# Ranking replacements in a minibinder against an aminotransferase

The target is an aminotransferase: MSSATGPGAAASGPRLPDFPWDSLAPHKATANAHPDGIVDLSVGTPVDPVPAKLQDALSAVAEVPGYPATHGTPALREAAVESLRRRYGITGLEPDAVLPTIGSKELVAWLPTLLGVRPGDVVAIPDLAYPTYEVGAKIAGAEVVRLAPGELPPAGTRLLWLNSPSNPTGRVLTADELGRMVRAAQDMGAVVASDECYLALGWDAEPVSVLHPSVGAARDGLLAVHSLSKSSNLAGYRAGFVTGGPALVARLLELRKHAGMIVPRPVQEAVTAALGDDEHVAAQRELYAARRAVLRPALESAGFTIEHSQAGLYLWSTRGEDAWATVEWLAQRGILAAPGTFYGPDGSRHVRIAMTATDERIATAAKRLGS

The starting minibinder: SDDDEDLEIRRRIAENATKEFEEYRPRARARIREVFARRGDSGDGAEAELQQALAKDEARLKAFLQMLIELLL

Predicted structure:
């Protein structure tokens, strides 16, 4: 722990977790040295084109000089409700309970603060988790508690993060598991936020939204976070939304108006178009399914065991050794993966392998794993 | 030899990937049909769009499988 006696100590913001991706640099250098180029499977960023229909929607509103509404257009909100019904069987949402976001990451990072989480409050997150849940809690000065799958949050929890399908593991929580966790959190007055950015990408299990009727959860104090980054290749547009309990969403809307967290109008039009079109989502899902079908046997042939990985964009994989040894082993073969320690202490013997590479790069990884 | 062992490993990868493609294809086609059914369109134009979407998906998967086989073997 560094001393707070330096010249800037009194002006320092909250202490944030280390961002350990710099430690990957030596292994990335090794992988880049491969004569036929790196296969970078360390980051879950889309590599496929943005559908032309969505680009056209963006361009169609280039002549909109006025400020966009923080609540988005009525058409965007209606498209979100209807898409959630069509795609995921979510019923009973009001359009006013939809709030567009500038991708999902800013909402994740700022949600504890926007909810009024204070220093000393508890934010509960998955034991293996997208790092921004912890970062957001630390920005608010909260204590972070990590929960094993199905473990209930401790008394005094103010915010419970759920993430199903999981980044990094691809684990899918059942409707019963979701209902138990939500009920326990609500009984203590906690807000539940479910990060559902991978909901469209089921492989071995069918993901269930926390808002689905089978979960049986009251919507007061409940949020579902959605992103169009993966299903629609809109990561560069910063395209997302949150929905859930109407009163909670209305409170977030009011705060976000003052904070200037407003989605640009052309992005809102692209989001509306993406939510109205299931064809591009189905097509993108099949690209990932094919890449998964190649990567899984290739990894298994190289001695990996693939765990969970029921949904999402990652193969949670182990060779039975330290995660960094596996990262180096892959790097010597021109393949870069993220060590599981980036996602929590229980990831020390796993790597997260992304499926977000082109068909050609995936086939090349399979060749390298079979050499 | 090591080259013979590597080729056998890659042959097995290609076989297992092909098997997963074959298991996957009916589900992919069913999903595409479901998407078109939700639109509620009917008539010759809607059927033509569906058949074009199915053909496009199949062609893409075949091209990927062919590239994989050529690269591995």
């Amino acid at each position: 722990m560094s001393s707070a006696t330096g010249p800037g100590a009194a002006a320092s913001g909250p202490r944030l977790p280390d961002f350990p991706w710099d430690s990957l640099a030596p292994h990335k250098a090794t992988a880049n040295a491969h004569p036929d180029g790196i296969v970078d499977l360390s980051v879950g960023t889309p590599v496929d084109p943005v559908p032309a229909k969505l680009q056209d929607a963006l361009s169609a509103v280039a002549e909109v000089p006025g400020y966009p509404a923080t609540h988005g257009t009525p058409a965007l909100r209606e498209a979100a409700v209807e898409s959630l019904r069509r795609r995921y069987g979510i019923t009973g949402l009001e359009p006013d309970a939809v709030l567009p976001t500038i991708g999902s990451k800013e909402l994740v990072a700022w949600l504890p603060t926007l909810l009024g989480v204070r220093p000393g409050d508890v934010v509960a997150i998955p034991d293996l988790a997208y790092p921004t849940y912890e970062v957001g809690a630390k920005i608010a000065g909260a204590e972070v508690v990590r929960l094993a799958p199905g473990e209930l949050p401790p008394a005094g929890t103010r915010l419970l993060w759920l993430n199903s399908p999981s980044n990094p593991t691809g684990r899918v929580l059942t409707a019963d598991e979701l209902g138990r966790m939500v009920r326990a959190a609500q009984d203590m007055g906690a807000v539940v936020a479910s990060d559902e950015c991978y909901l469209a990408l089921g492989w071995d299990a069918e993901p269930v939204s926390v808002l689905h009727p089978s979960v049986g959860a009251a919507r007061d104090g409940l949020l579902a976070v959605h992103s169009l980054s993966k299903s629609s290749n809109l990561a560069g547009y910063r395209a997302g939304f949150v929905t859930g309990g109407p009163a909670l969403v209305a409170r977030l809307l009011e705060l976000r108006k003052h904070a200037g967290m407003i989605v640009p109008r052309p992005v809102q039009e692209a989001v509306t178009a993406a939510l109205g079109d299931d064809e591009h989502v189905a097509a993108q899902r099949e690209l990932y399914a094919a890449r998964r079908a190649v990567l899984r046997p290739a990894l298994e042939s190289a001695g990996f065991t693939i765990e969970h990985s029921q949904a999402g964009l990652y193969l949670w994989s182990t060779r039975g050794e330290d995660a960094w040894a596996t990262v180096e082993w892959l790097a010597q073969r021109g393949i870069l993966a993220a060590p599981g320690t980036f996602y929590g202490p229980d990831g020390s013997r796993h790597v997260r392998i992304a499926m977000t590479a082109t068909d050609e790069r995936i086939a090349t990884a399979a060749k390298r794993l079979g050499s | 030899s090591d080259d013979d062992e590597d080729l056998e490993i890659r042959r097995r990868i290609a076989e297992n990937a092909t098997k997963e493609f074959e298991e996957y294809r009916p589900r992919a086609r069913a999903r595409i049909r479901e998407v078109f059914a939700r639109r509620g369109d009917s008539g010759d134009g809607a059927e033509a769009e569906l058949q074009q979407a199915l053909a496009k998906d199949e062609a893409r998967l075949k091209a990927f499988l062919q590239m994989l086989i050529e690269l591995l073997l």

All structures and binding outcomes here are predictions from computed models, not measurements.

## 1. N16L and Y24R

For the binder in complex with the target, N16L with Y24R is predicted to reduce affinity sharply. In the start, binder Asn16 rests on target Pro297, while binder Tyr24 lies against target Glu286 and Ala289 and hydrogen-bonds to the glutamate. The candidate cannot be placed reliably on the target. Losing the ring is a plausible cause, but the replacements are not tested separately. The start remains the running best.

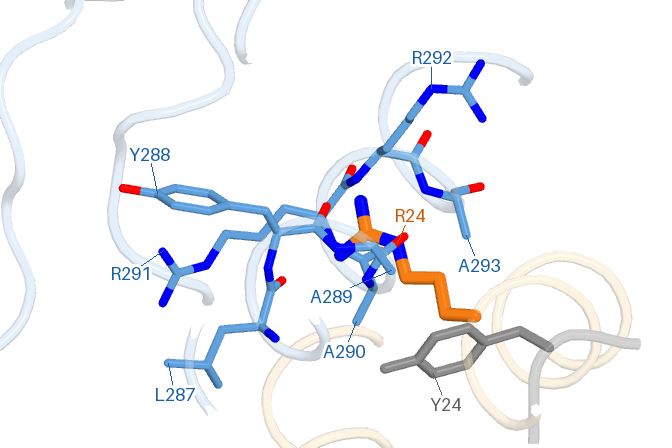
Y24R laid onto the earlier pose near target Ala289 and Ala290, with the old side chain gray, the new one orange and target residues blue. In every panel, a dashed line is a polar contact in that particular model; some don't hold up in repeat predictions, and the text doesn't count them.

## 2. D6S and L61A

Bottom line on D6S with L61A: greatly improved predicted binding. Binder Ser6 touches target Ser371 as Asp6 did. On the binder's second helix, Leu61 only grazed target Ala290, and Ala61 has no lasting contact.

Elsewhere, binder Tyr24 gains contact with target Ala290 and Ala293, although binder Arg38 loses its hydrogen bond to the backbone of target Arg86. A smaller residue at 61 may let the helices settle better, but either replacement could be responsible. Both carry forward in the new running best.

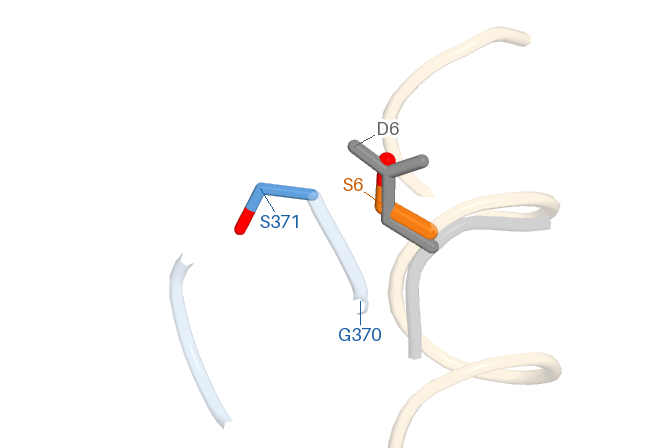
D6S beside target Gly370 and Ser371.

## 3. R60F and L71I

In the model, R60F with L71I renders the binder far less sticky toward the target. In the running best, binder Arg60 leans on target Leu287, close to the like charge of target Arg291, and binder Leu71 meets target Ala363. Removing that repulsion sounds helpful, yet no dependable pose emerges. The rigid ring or the beta-branched isoleucine may fit poorly, and neither is kept.

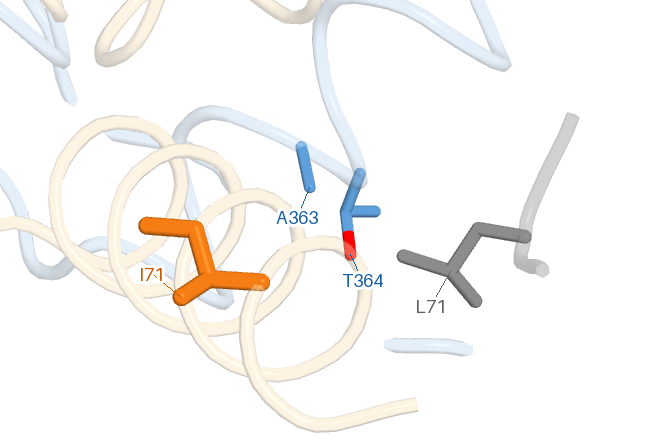
L71I laid onto the earlier pose near target Ala363 and Thr364.

## 4. F36D and F64Y

Introducing F36D and F64Y is expected to lower binding severely. Binder Phe36 sits against target Glu279, so an aspartate there could be repelled. Binder Phe64 occupies a largely nonpolar patch formed by target Ala290, Arg291, Val294, Asp359 and Ile362, where an added hydroxyl might be costly to bury. With no trustworthy pose for the candidate, both explanations are inferences. The running best stands.

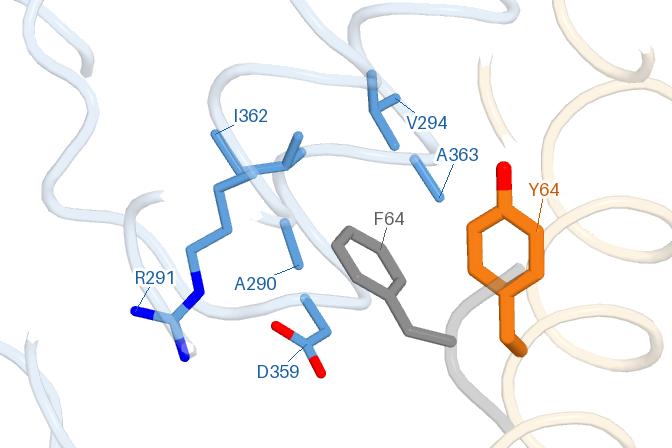
F64Y laid onto the earlier pose among target Ala290, Arg291, Val294, Asp359 and Ile362.

## 5. A17M and R31P

The A17M and R31P variant is computed to be strongly affinity-reducing. Binder Ala17 just brushes target Ala293, Val294 and Pro297, while binder Arg31 lies along target Arg285 and forms a salt bridge with target Glu286. Proline cannot make that bridge and tends to break helices, and methionine could crowd the target surface. Either might explain why the model finds no convincing placement. The pair is dropped.

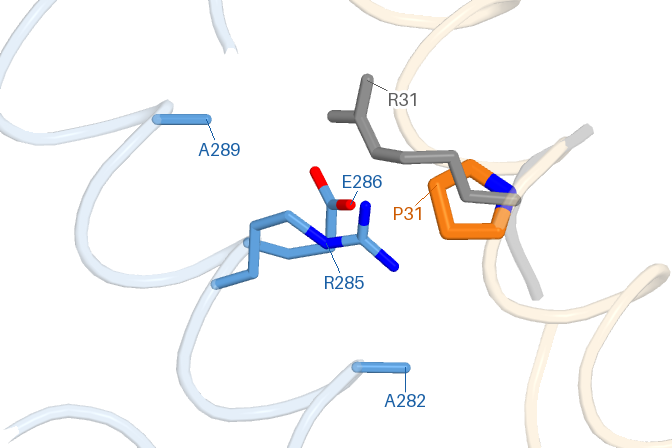
R31P laid onto the earlier pose near target Arg285 and Glu286.

## 6. F21V and R39W

The verdict on F21V with R39W: much poorer predicted binding. Binder Phe21 covers target Ala290, Ala293 and Val294, and binder Arg39 pairs with the opposite charge of target Glu279. Valine has less reach than the ring, and tryptophan has no charge, so the candidate probably gives up both packing and a salt bridge. Its pose is uncertain, and the running best is unchanged.

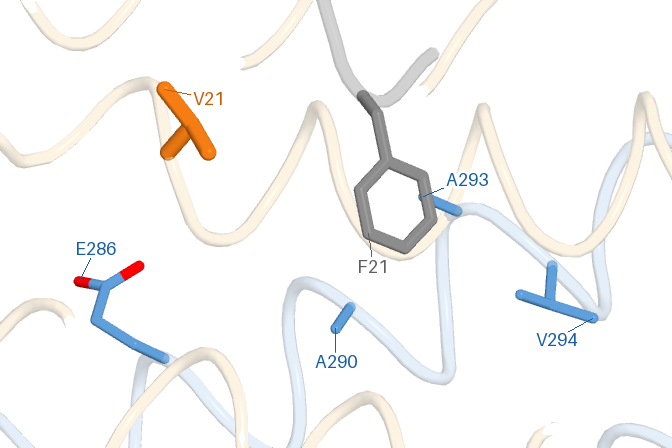
F21V laid onto the earlier pose facing target Ala290, Ala293 and Val294.

## 7. R10I and D57E

Together, R10I and D57E make the modelled binder much less sticky. Binder Ile10 still touches target Gly370, as Arg10 did. Binder Asp57 sat against target Glu286, which Glu57 only skims. Binder Tyr24 also loses target Ala293, while binder Leu71 gains a backbone hydrogen bond with target Lys367. These small shifts do not explain so large a drop. Neither replacement carries forward.

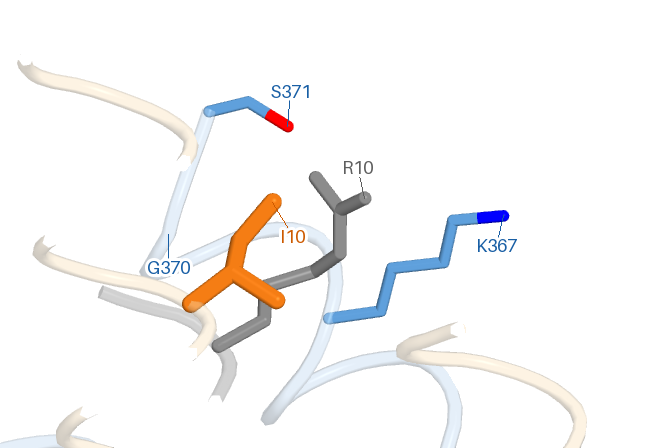
R10I near target Lys367, Gly370 and Ser371.

## 8. R38Y and R60Y

Introducing R38Y and R60Y is predicted to weaken binding greatly. Binder Tyr38 keeps contact with target Arg86 and adds a backbone hydrogen bond with target Arg85, but the arginine's salt bridge to target Asp278 is gone. Binder Tyr60 extends the old contact with target Leu287 to Ala283 and Glu286.

Meanwhile, binder Phe21 and Tyr24 lose some of their packing on the target helix, which may outweigh the gains. Both candidates with a ring at 60 fare badly, though each has a second replacement. The running best holds.

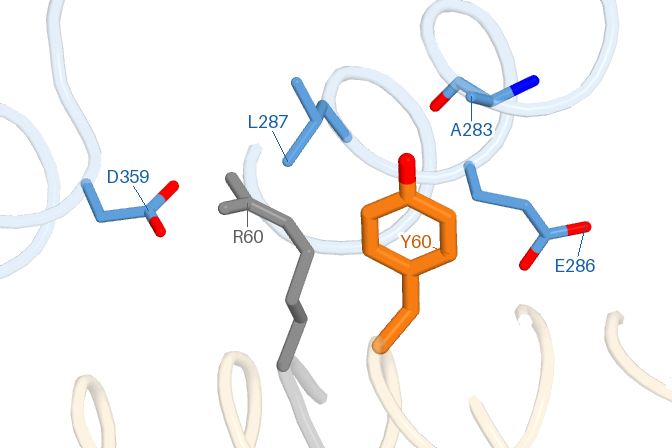
R60Y with target Ala283, Glu286 and Leu287.

## 9. F21M and D57N

In the modelled complex, F21M with D57N is roughly affinity-neutral. Binder Met21 retains target Ala290 but loses the ring's contacts with Ala293 and Val294, and binder Asn57 scarcely reaches target Glu286. In possible compensation, binder Ala17 settles on target Val294 and binder Tyr24 hydrogen-bonds to target Arg285. A long, flexible nonpolar chain seems an adequate stand-in at 21 in this pairing, but the running best stays.

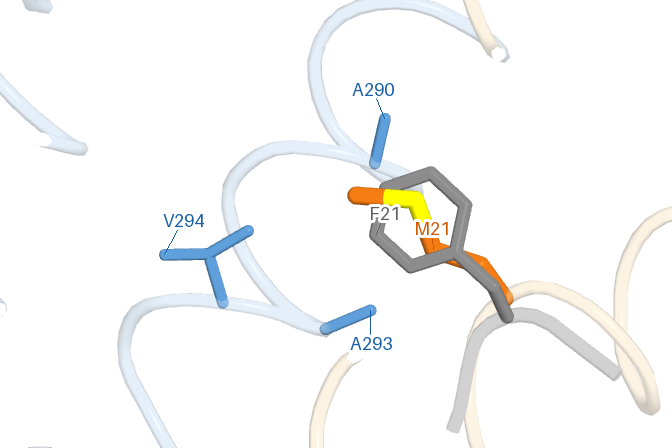
F21M facing target Ala290, Ala293 and Val294.

## 10. A28N and F64R

Bottom line on A28N with F64R: predicted binding is essentially unaffected. Binder Ala28 simply touched target Glu286, whereas Asn28 also hydrogen-bonds to it and to target Arg285. The pose shifts, and binder Arg64 gives up much of the phenylalanine's patch, lying on target Leu287 and Ala290 with a salt bridge to Asp359. The new polar contacts may offset the lost packing, so a ring at 64 appears dispensable here. The pair is not adopted.

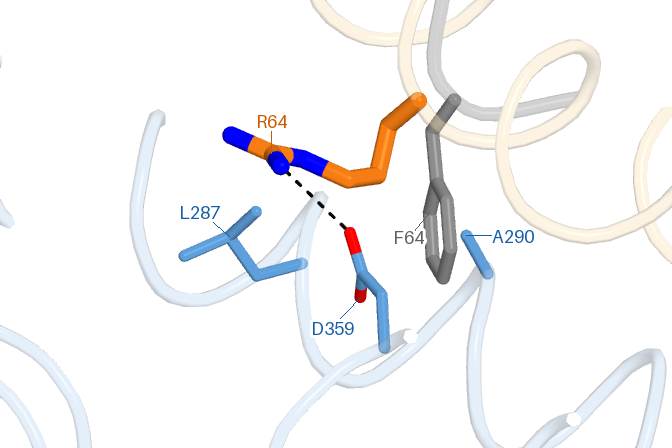
F64R near target Leu287, Ala290 and Asp359, with the old binder laid onto the new pose.

## 11. I13R and E20N

By prediction, I13R with E20N leaves the binder far less sticky. Binder Ile13 nestles against target Ala298 and Ser301, while binder Glu20 touches target Ala293 and Pro297 and forms a salt bridge with Arg296. The candidate has no well-defined pose. Arginine probably suits that small, uncharged site poorly, and asparagine lacks the charge for the bridge. Both are discarded.

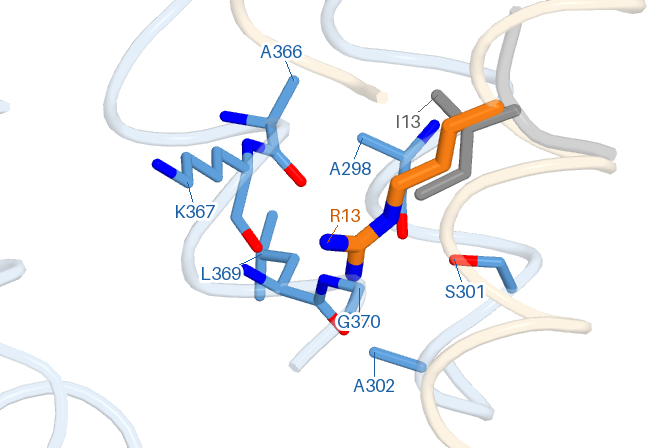
I13R laid onto the earlier pose near target Ala298 and Ser301.

## 12. F21A and E22K

Introducing F21A and E22K is expected to lower binding steeply. Alanine removes the binder ring that spans target Ala290, Ala293 and Val294, and no reliable pose remains. Binder Glu22 has no consistent target contact, which points toward position 21, although the charge reversal could matter indirectly. That reading fits the earlier candidates, where short valine accompanies a large loss and longer methionine is tolerated. The running best is retained.

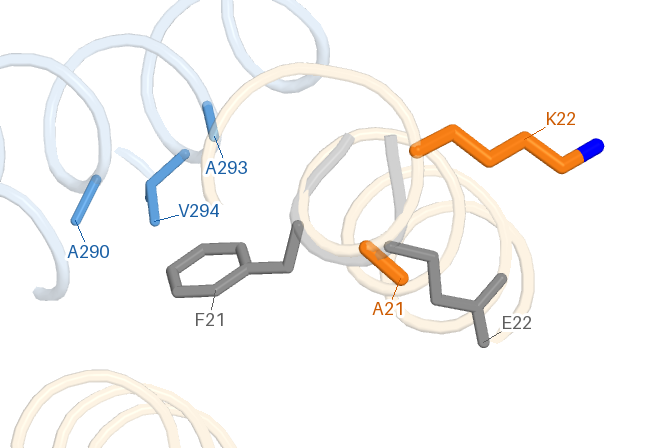
F21A and E22K laid onto the earlier pose, with target Ala290, Ala293 and Val294.

## 13. V35Q and M67T

For the binder in complex with the target, V35Q with M67T is predicted to enhance affinity. Binder Val35 lay against target Asp278 and Glu279, and binder Met67 against target Asp359 and Glu360. Their successors make only glancing contact, Gln35 with target Arg86, Arg87, Asp278 and Arg285, and Thr67 with target Asp359.

The pose shifts, bringing binder Ile13 onto target Pro297 and binder Ala17 onto target Ala293 and Val294. Binder Leu68 now fills the patch that Phe64 held, and that ring moves to target Glu286 and Leu287. Taking greasy side chains off acidic surfaces may favor this seating, though neither replacement can be credited alone. This candidate becomes the running best.

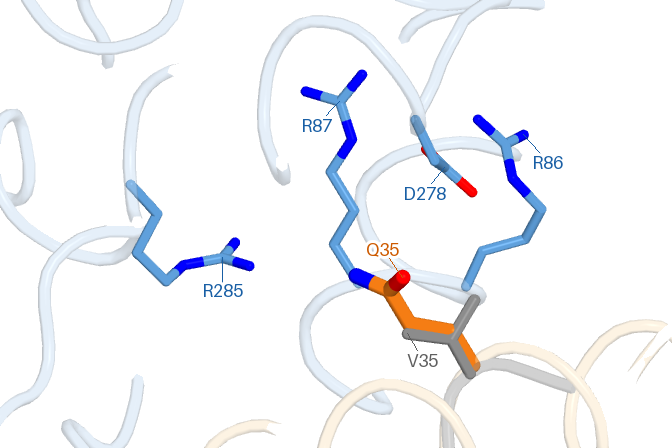
V35Q near target Arg86, Arg87, Asp278 and Arg285, with the old binder laid onto the new pose.

## 14. Y24L and R38K

The upshot of Y24L with R38K: far poorer computed binding. Binder Tyr24 contacts target Trp203, Glu286 and Ala289 and hydrogen-bonds to the glutamate, but Leu24 keeps only Ala289. Binder Arg38 makes hydrogen bonds involving backbone atoms with target Arg85, Arg86 and Arg87, whereas Lys38 holds no stable contact. Charge alone apparently cannot substitute for the branched guanidinium group. Either loss could drive the result, and both replacements are dropped.

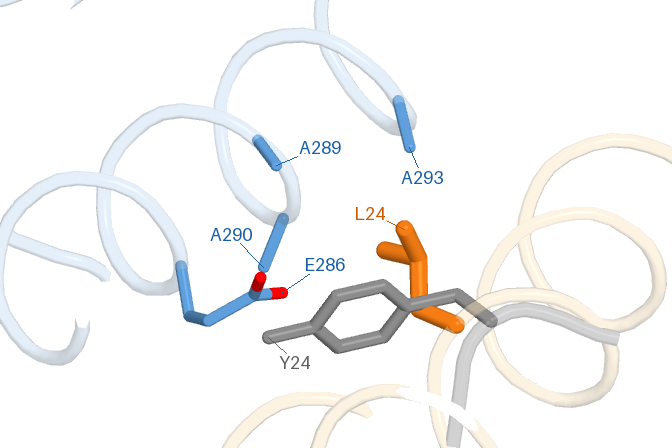
Y24L near target Glu286 and Ala289, with the old binder laid onto the new pose.

## 15. R31W and L68M

In the model, R31W with L68M leaves the binder about as sticky as before. Binder Arg31 hydrogen-bonds to the backbone of target Gly202 and pairs with target Glu206, but sits near the like charge of target Arg285. Trp31 trades this for packing against target Val281, Ala282 and Arg285, perhaps an even exchange. Binder Met68 keeps the leucine's patch and adds target Ala363. The running best does not change.

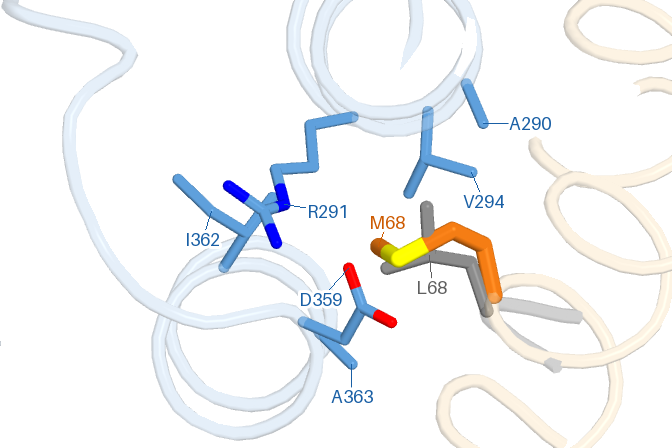
L68M among target Ala290, Arg291, Val294, Asp359, Ile362 and Ala363.

## 16. I13V and L71Y

Introducing I13V and L71Y is predicted to leave binding roughly intact. Binder Val13 holds target Pro297 and Ala298 but no longer reaches Ser301. Binder Tyr71 preserves the leucine's contacts with target Asp359, Ala363 and Lys367 and adds Glu360, while binder Leu72 slips off target Lys367. The small gains and losses appear to balance, and neither replacement is kept.

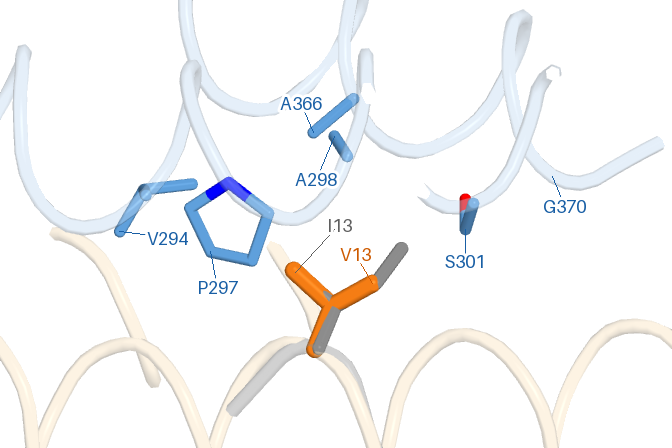
I13V near target Pro297, Ala298 and Ser301.

## What this target wants from a binder

The overall best is candidate 13, which carries D6S, V35Q, L61A and M67T. It has a confidently modelled interface and is predicted to bind far better than the start.

Its sequence: SDDDESLEIRRRIAENATKEFEEYRPRARARIREQFARRGDSGDGAEAELQQALAKDEARAKAFLQTLIELLL

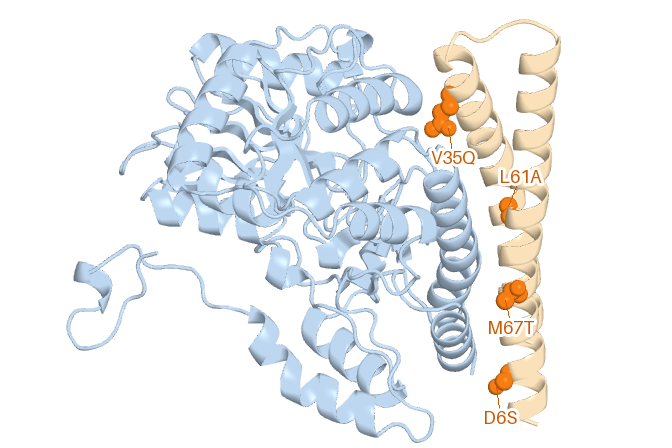
The whole final complex, with the target pale blue, the binder pale orange and side chains that differ from the start as orange spheres.

Because every replacement comes in a pair, preferences at single positions are inferences. The predictions favor a nonpolar center, with binder isoleucine or valine at 13 against target Pro297 and Ala298, binder Ala17 against target Ala293 and Val294, and binder leucine or methionine at 68 in the patch around target Val294 and Ile362. In the earlier pose, they also favor phenylalanine or methionine at binder position 21.

Around that center they favor specific polar partners: binder Glu20 with target Arg296, binder Tyr24 with target Glu286, binder Arg38 with the target backbone at Arg86 and Arg87, and binder Arg60 with target Glu279. Small residues at binder positions 6 and 61, and neutral polar ones at 35 and 67, go with better predicted binding.

On the binder, the predictions argue against proline at 31, arginine at 13, a short side chain at 21, an acid at 36 facing target Glu279, an aromatic ring at 60, and giving up Tyr24 or Arg38.